Side-chain substitutions in an antibody Fv against a Nitrincola DUF1318 protein

The starting design is an antibody Fv that sits against a largely helical surface of its target, a DUF1318 domain-containing protein from Nitrincola. All structures and binding outcomes here are computed predictions, and none comes from an assay.

Starting design: VH: EVQLVQSGAEVKKPGESLKISCKGSGYTFTDSYMGWVRQMPGKGLEWMGIINPSKDATRYSPSFQGQVTISADKSITTAYLQWSSLKASDTAMYYCARTEPLGVWASMDLWGQGTLVTVSS VL: DIVMTQTPLSSPVTLGQPASISCRSSQSLDAYFLLDALSWLQQRPGQPPRLLIYEVDELFSGVPDRFSGSGAGTDFTLKISRVEAEDVGVYYCMQNLRLPLTFGGGTKVEIK

Target: MLHSSQRYLWVLLLLLLSLPAWAQSLDQAKSQGLVGEQLNGYVGIVTRSPSNELRALVTDVNQKRRALYQRSAQDASVALDVFEARAGQRLQERARPGEYIQDANGQWRRK

Folding the sequences together gives this model.
Amino acid sequence: MLHSSQRYLWVLLLLLLSLPAWAQSLDQAKSQGLVGEQLNGYVGIVTRSPSNELRALVTDVNQKRRALYQRSAQDASVALDVFEARAGQRLQERARPGEYIQDANGQWRRK
Amino acid sequence: EVQLVQSGAEVKKPGESLKISCKGSGYTFTDSYMGWVRQMPGKGLEWMGIINPSKDATRYSPSFQGQVTISADKSITTAYLQWSSLKASDTAMYYCARTEPLGVWASMDLWGQGTLVTVSS
Amino acid sequence: DIVMTQTPLSSPVTLGQPASISCRSSQSLDAYFLLDALSWLQQRPGQPPRLLIYEVDELFSGVPDRFSGSGAGTDFTLKISRVEAEDVGVYYCMQNLRLPLTFGGGTKVEIK
């Protein structure tokens, strides 16, 4: 009885850990004011004392974004930096009230 | 007025060549991409390809690669779709649409009225 | 290629009643943009298509607010809160995350 309950508990924990962490973690980091959207289409760290976990999240998101931007710019026949700037503009436009966006001078502003 | 105006309906025989046009007006033609869409009689929409007029760069759907040529003349704000040798299976309505190839902006927000191409013996 | 699957193929609706159209993509349309790359088009009888909704839920200019979009990832829905006679036509979902751009097979909305 006790071993069966422990096996279901471990299965449930593994199922919960299989949730798509990146979408939830990035949204949470934005809502907590830890990160924001830069003009160049990449996530930037707003907090002055980022955890190692936050740095790893931002690095991973930006690596995945860069791979997408590279493929997308090739498909659109535009330079990578042109595509990145267009994406950054739109991502800042869609940022929720209270989330951070960065200006050309590197200053963070809440929407 | 912002619009896309396509050339008129065409009736052709198999083996003939054809070039149809789509003229954009009321906006900066080279700031956007132009796509072509086929709709066979009674069927859905099929994306054929896209041109970046500022770079004269084209991309085709795999289904249409080598079957048609997409081009543009930015001096007269006009995109073209052409066949070197028409088949009866090319009978369809052809639309041009102002297109953004990737989802950072609205795409296909402006459509031409369509050009009916009929190919029969 | 990203395959777009629409259901139903036909949606007969009593005038003034809601309609709901489903679109499923073969791959996630989420690309770290927070802007799932899904649009809805309307084609009225005898007319070219027109854009209704882009980025899942952004209502295009001039489109009545009885149209709404929702969804994320691979599952998306277009709703018409109160169908009017002018809403008769075929509705297409479209993805513009990657080339080739691809459409759903269409859903015909008609008054019964």

Numbering runs sequentially along each chain and follows no antibody scheme. Binder residues are marked heavy or light, and all others belong to the target.

Heavy Tyr33 and heavy Arg59 hold the target around Asp75 and Ala76, while CDR-H3 lies against Ser72, Phe83, Arg86, Ala87 and Arg90. CDR-L1 meets Lys30, Lys64, Leu68, Leu91 and Arg94. Acidic side chains in CDR-L2 form salt bridges with Arg90 and Arg94, and CDR-L3 rests on Arg71 and Asp75. Each trial alters the best design so far, called the current lead, and is compared with it.

Trial 1. What happens when light F33G removes an aromatic side chain from CDR-L1?

Result: Predicted affinity rises, and the variant becomes the current lead. Light Phe33 lies against Leu68, whereas the glycine only grazes Leu26, Arg65 and Leu91. Contacts alone do not explain the gain. Losing the bulk, or gaining glycine's backbone freedom, may let the loop settle more comfortably.

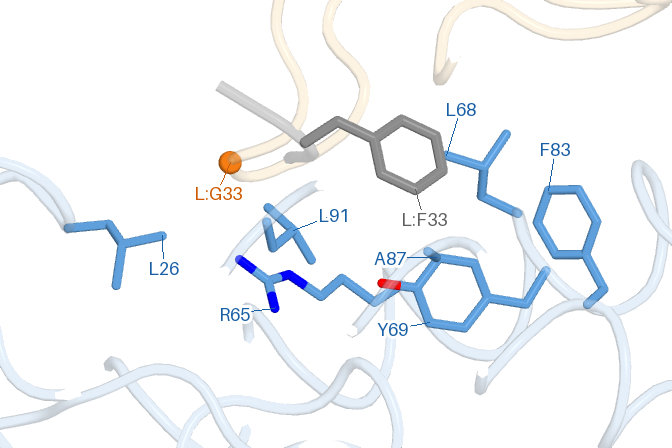
Light F33G, with the old side chain in gray, the new residue in orange and target residues, including Leu26, Arg65, Leu68 and Leu91, in blue. Each close-up shows one of several predicted models, with close polar atoms joined by dashes; the text goes by what most predictions agree on, which may be fewer bonds.

Trial 2. How does the design respond to a ring at the next position, light L34F?

Result: It ranks about the same, and the current lead stays. Light Leu34 touches Leu91, and phenylalanine reaches Ala87 as well. Either hydrophobic side chain seems adequate for this nonpolar patch.

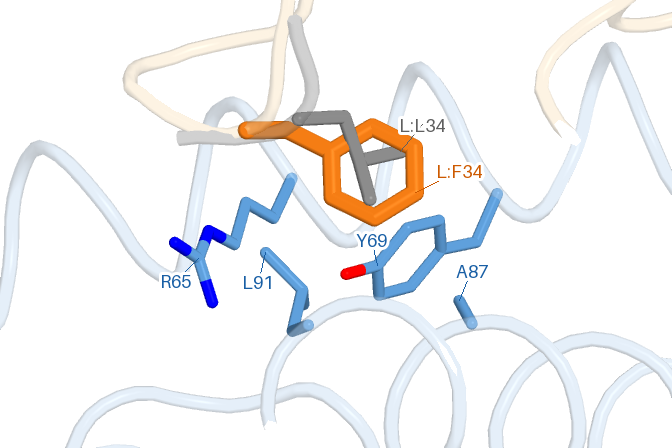
Light L34F beside target Arg65, Tyr69, Ala87 and Leu91.

Trial 3. What follows from heavy P101F + A106L, which puts two larger hydrophobic residues into CDR-H3?

Result: Computed binding goes up sharply, and both substitutions are carried forward. Heavy Pro101 contacts only Ala76, while phenylalanine covers Ala76, Phe83 and Arg86. Heavy Ala106 has no steady partner, but leucine reaches Ala76.

The surroundings shift too. Heavy Lys55 gains a hydrogen bond to the Ser77 backbone, and heavy Trp105 and light Tyr32 settle on Leu68. Heavy Leu102 leaves Phe83, and Arg94 loses its salt bridge with light Glu55 and its packing with light Glu58. Better burial of the surface around Ala76 and Phe83 is a plausible cause, though neither substitution can be credited alone.

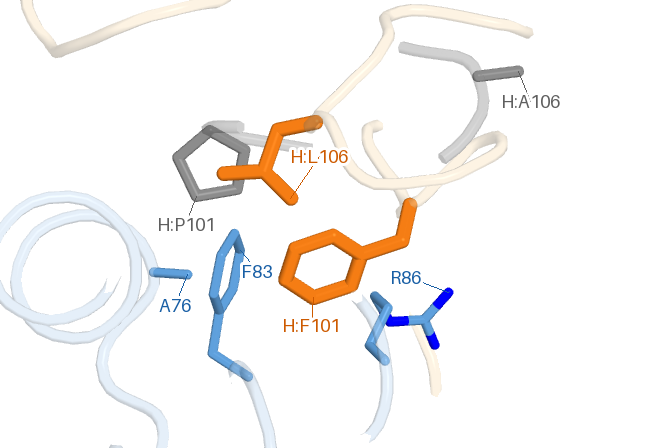
Heavy P101F + A106L near target Ala76, Phe83 and Arg86, with the old binder laid onto the new pose.

Trial 4. In CDR-L3, what is the effect of removing a positive charge with light R98Q?

Result: Predicted affinity is essentially unchanged, so the arginine stays. Light Arg98 lies against Arg71, bringing like charges together. Glutamine keeps the contact and adds a hydrogen bond. This looks more favorable, and the contacts do not explain why it brings no gain.

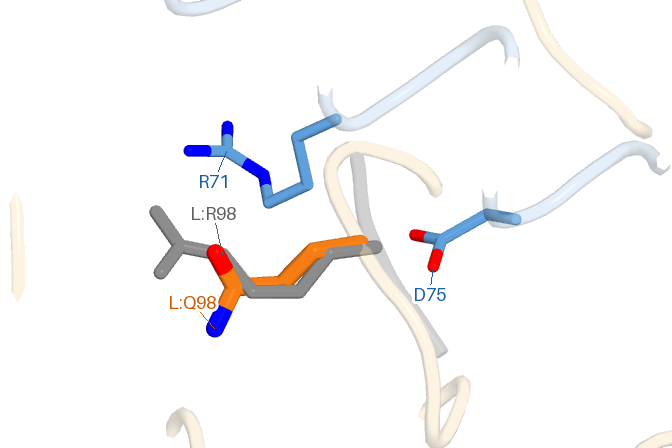
Light R98Q with target Arg71 and Asp75.

Trial 5. What does shortening the neighboring side chain with light L99V do?

Result: Computed binding holds level, and the substitution is not kept. Leucine and valine both rest on Asp75 and hydrogen-bond to it through their backbone, an interaction that needs no particular side chain.

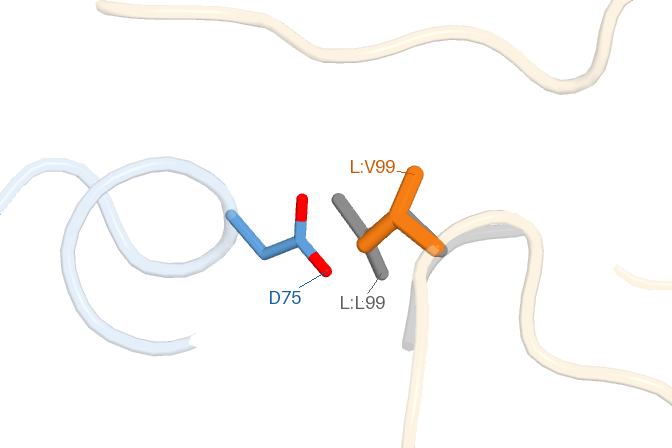
Light L99V next to target Asp75.

Trial 6. How does heavy V104R, a long charged residue in CDR-H3, compare?

Result: The variant ranks far worse and is dropped. Heavy Val104 fits against Phe83 and Arg90, but arginine makes only glancing contact with Arg90. Although heavy Leu102 regains Phe83, heavy Phe101 loses Arg86, heavy Leu106 loses Ala76, and the hydrogen bond from heavy Lys55 to Ser77 disappears. A long cation probably suits neither the available space nor the nearby target arginines.

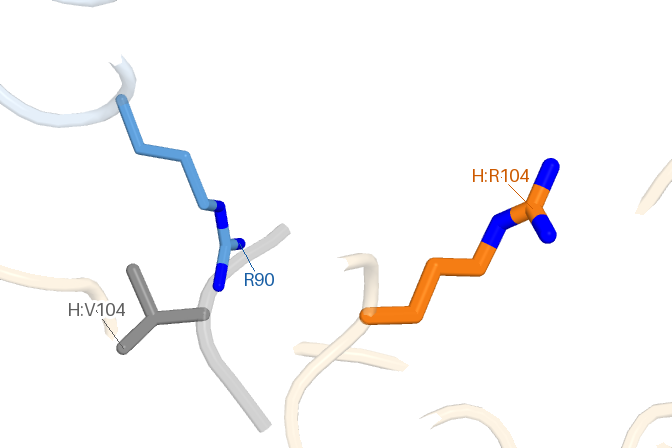
Heavy V104R near target Arg90, with the old binder laid onto the new pose.

Trial 7. What about an uncharged aromatic at the same site, heavy V104Y?

Result: Predicted affinity falls steeply, and valine remains. Tyrosine contacts Ala87 and Arg90 in place of Phe83 and Arg90. Also lost are the heavy Lys55 hydrogen bond to Ser77, the light Tyr32 contact with Leu68 and the light Asp57 salt bridge to Arg94. Since a charged and a neutral replacement both fare badly, size is the likely common problem.

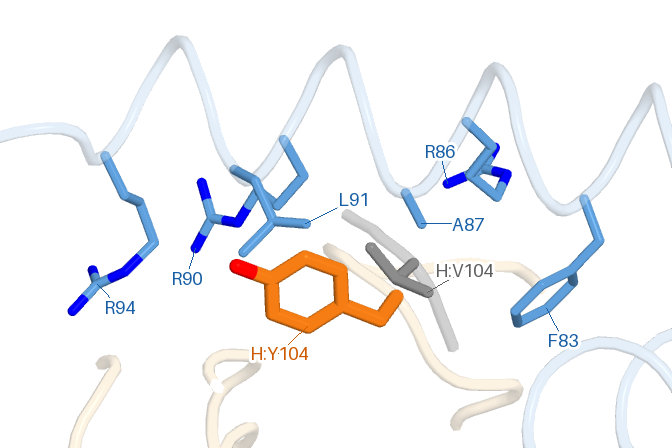
Heavy V104Y among target residues including Phe83, Arg86, Ala87 and Arg90.

Trial 8. What comes of light L34F + E58W, which places aromatics in both CDR-L1 and CDR-L2?

Result: The pair is predicted to diminish binding, and neither is kept. In the current lead, light Leu34 nestles against Tyr69, Ala87 and Leu91, whereas phenylalanine turns to Asp27 and Arg96. Tryptophan lies against Arg90 and Arg94 but gives up the salt bridges that light Glu58 makes with them.

New contacts of heavy Val104 with Ala87, light Leu35 with Leu91 and light Glu55 with Arg90 do not compensate. The lost charge pairing is a reasonable suspect, but light L34F was neutral only in an earlier lead, so either substitution may contribute.

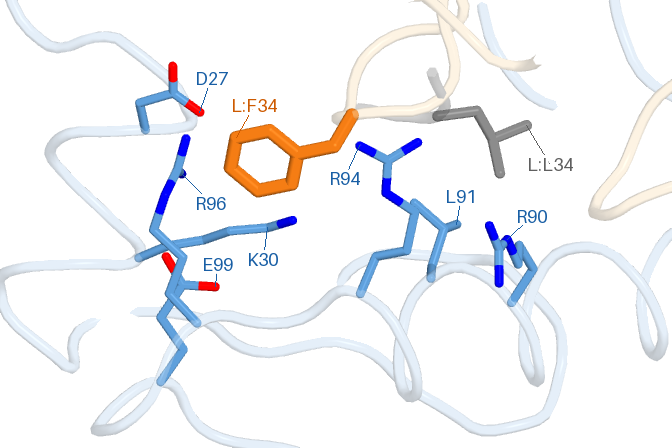
Light L34F, with target residues including Asp27, Lys30, Leu91 and Arg96.

Trial 9. How does an acidic side chain in CDR-L1, light G33D, affect the design?

Result: Computed binding goes down, so glycine stays. Light Gly33 only brushes Arg65 and Leu91. Aspartate meets Leu26, and heavy Val104 picks up Ala87. A carboxylate is a poor partner for leucine, and any side chain here may restrict the loop.

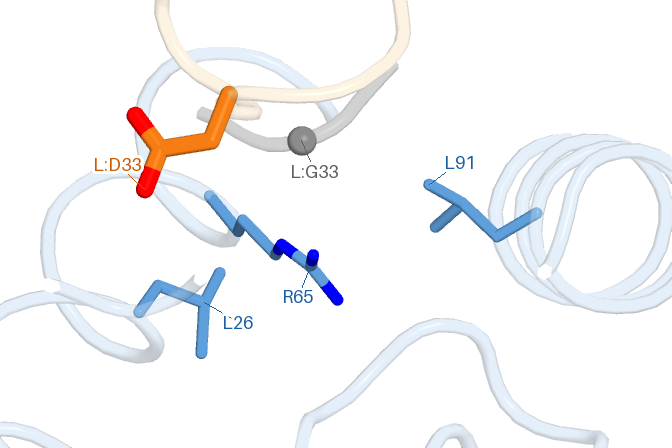
Light G33D near target Leu26, Arg65 and Leu91.

Trial 10. What does light R98H change in CDR-L3?

Result: The ranking hardly moves, and the current lead stands. Like glutamine, histidine stays against Arg71 and replaces the close pairing of like charges with a hydrogen bond. That repulsion apparently costs little, perhaps because solvent screens it.

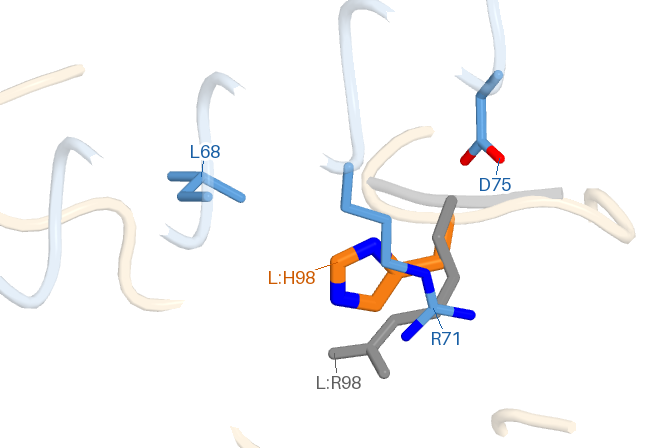
Light R98H with target Leu68, Arg71 and Asp75.

Trial 11. In CDR-H2, what is the effect of the added bulk of heavy A57V?

Result: Predicted affinity stays about level, and alanine is retained. Heavy Ala57 scarcely reaches Ser77, which lies in a target loop, while valine sits against it. Covering a small polar residue probably offers little hydrophobic benefit.

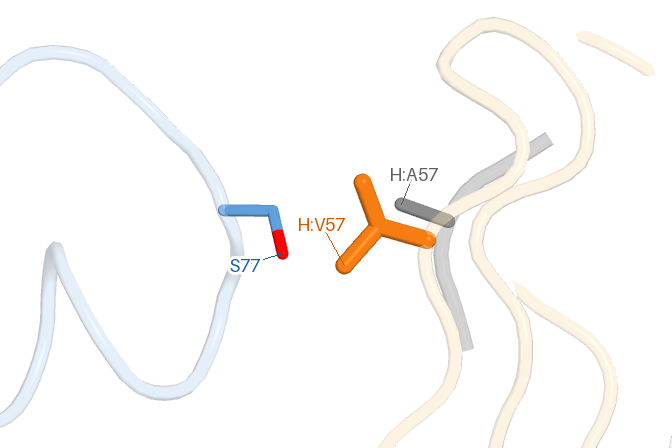
Heavy A57V beside target Ser77.

Trial 12. What happens when light E58D shortens an acidic side chain in CDR-L2?

Result: Computed binding is much the same, and glutamate stays. Both acids form salt bridges with Arg90 and Arg94, which suggests that charge matters more here than exact reach.

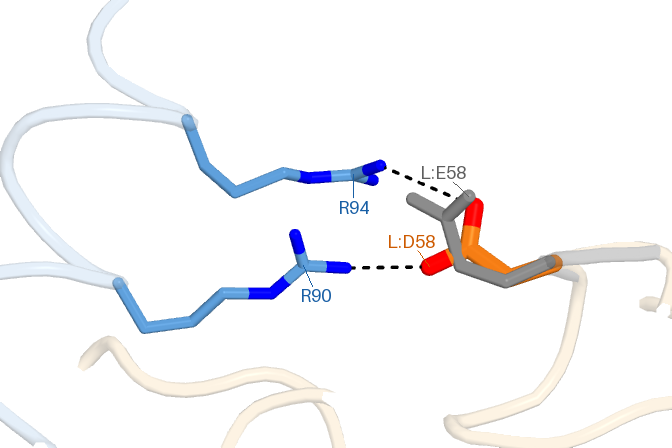
Light E58D with target Arg90 and Arg94.

Trial 13. How does a neutral polar residue in CDR-L1, light G33Q, fare?

Result: Predicted affinity is lower, and the substitution is set aside. In place of glycine's faint contacts with Arg65 and Leu91, glutamine touches Leu26 and hydrogen-bonds to Asp27, while light Tyr32 loses Leu68. Phenylalanine, aspartate and glutamine all rank below glycine despite their different chemistry, pointing to a need for space or backbone freedom.

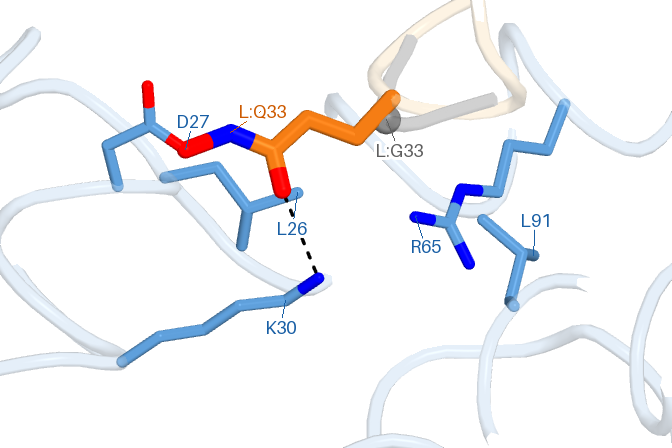
Light G33Q among target Leu26, Asp27, Lys30, Arg65 and Leu91.

Trial 14. What follows from putting a polar ring into CDR-L3 with light L99H?

Result: The variant ranks alongside the current lead and does not replace it. Histidine keeps leucine's packing and backbone hydrogen bond with Asp75. Elsewhere, heavy Trp105 gains Phe83, while heavy Phe101 loses Ala76 and light Tyr32 loses Leu68. As with valine, the preserved backbone bond may explain the tolerance.

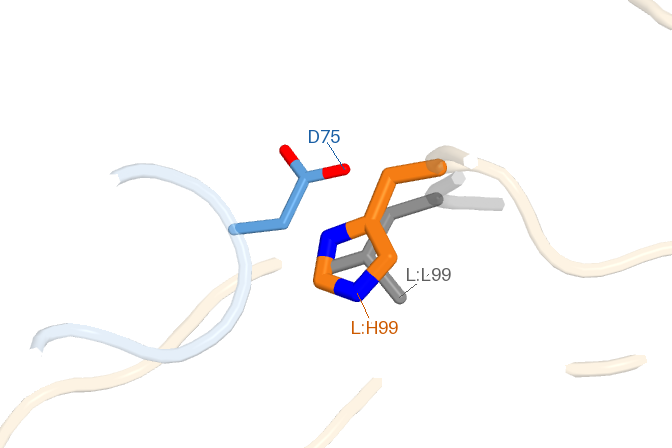
Light L99H next to target Asp75.

Trial 15. What does exchanging an acid for an aromatic in CDR-L2, light E55Y, do?

Result: Computed binding goes down by a large margin, and glutamate is kept. Light Glu55 forms a salt bridge with Arg90, whereas tyrosine merely lies against it. The light Asp57 bridge to Arg94 and the light Tyr32 contact with Leu68 also go, though heavy Val104 gains Ala87. Packing seems a poor replacement for charge pairing on this basic stretch of helix.

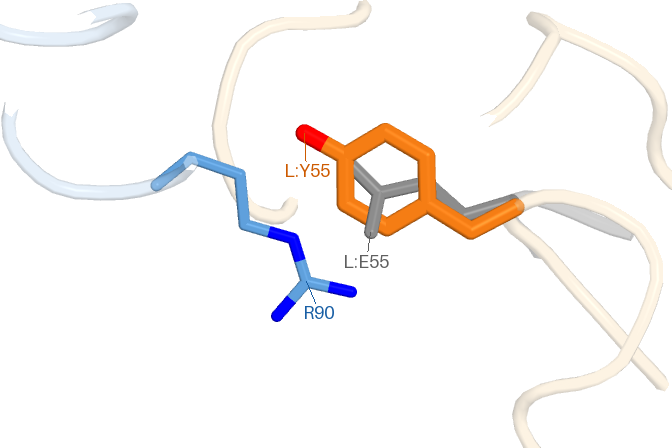
Light E55Y beside target Arg90.

Trial 16. How does the design respond when heavy A57S adds a hydroxyl to CDR-H2?

Result: Predicted affinity shows no real change, so alanine stays. Serine turns a marginal contact with Ser77 into a hydrogen bond, and heavy Arg59 comes to rest on Gln74. The new bond may do little more than replace one with water.

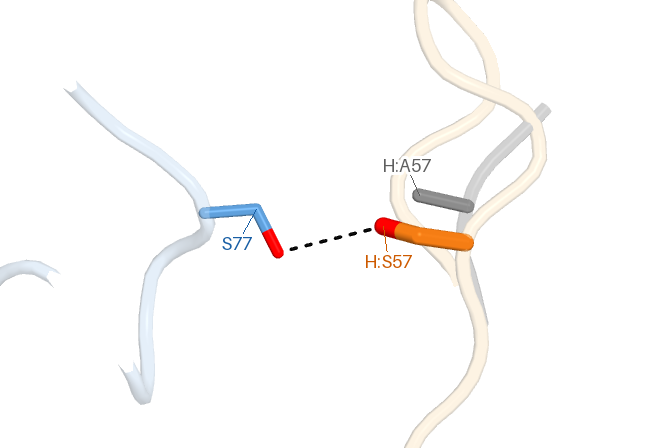
Heavy A57S beside target Ser77.

Trial 17. What happens when light L35N swaps a hydrophobic side chain in CDR-L1 for an amide?

Result: The substitution is predicted to boost binding and joins the current lead. Light Leu35 lies against Arg94, and asparagine keeps that contact while adding a hydrogen bond to it. A polar group of similar size is probably the better match for an arginine.

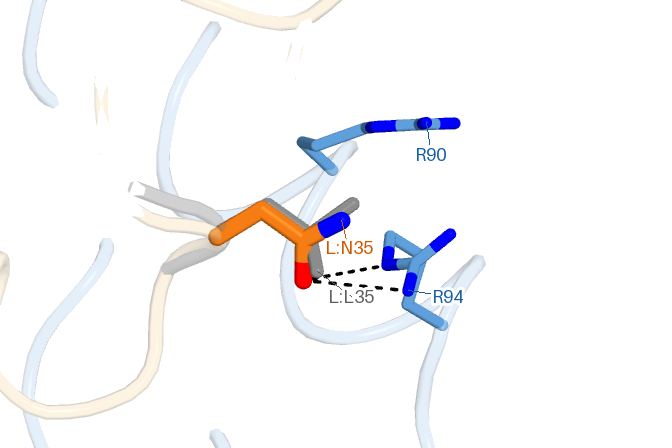
Light L35N with target Arg90 and Arg94.

The best design overall carries heavy P101F + A106L and light F33G + L35N. It ranks far better than the start, and its interface is predicted with confidence.

Final design: VH: EVQLVQSGAEVKKPGESLKISCKGSGYTFTDSYMGWVRQMPGKGLEWMGIINPSKDATRYSPSFQGQVTISADKSITTAYLQWSSLKASDTAMYYCARTEFLGVWLSMDLWGQGTLVTVSS VL: DIVMTQTPLSSPVTLGQPASISCRSSQSLDAYGLNDALSWLQQRPGQPPRLLIYEVDELFSGVPDRFSGSGAGTDFTLKISRVEAEDVGVYYCMQNLRLPLTFGGGTKVEIK

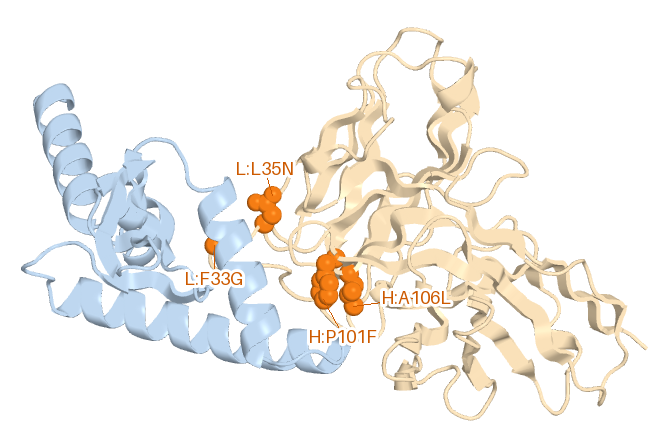
The whole final complex, with the target in pale blue, the binder in pale orange and the side chains that differ from the start as orange spheres.

Against this target, the predictions favor a hydrophobic CDR-H3 over Ala76 and Phe83. Phenylalanine at heavy 101 and leucine at heavy 106, tested only together, supply the bulk, while heavy 104 does best as a compact valine. Heavy Trp105, light Tyr32 and light Leu97 cover Leu68, and light Leu34 covers Ala87 and Leu91. Heavy Tyr33, heavy Lys55 and heavy Arg59 hydrogen-bond to the target backbone at Ala76, Ser77 and Gln74, though no trial varies them.

Around Arg90 and Arg94, the predictions favor acidic and polar partners: glutamate at light 55, either acid at light 58 and asparagine at light 35. Light 33 does best as glycine. Heavy 57, light 98 and light 99 tolerate the replacements tried, and extra hydrogen bonds at the first two bring no predicted gain. The changes to avoid are large residues at heavy 104, a side chain at light 33, and aromatics in place of the acids that face the target's arginines.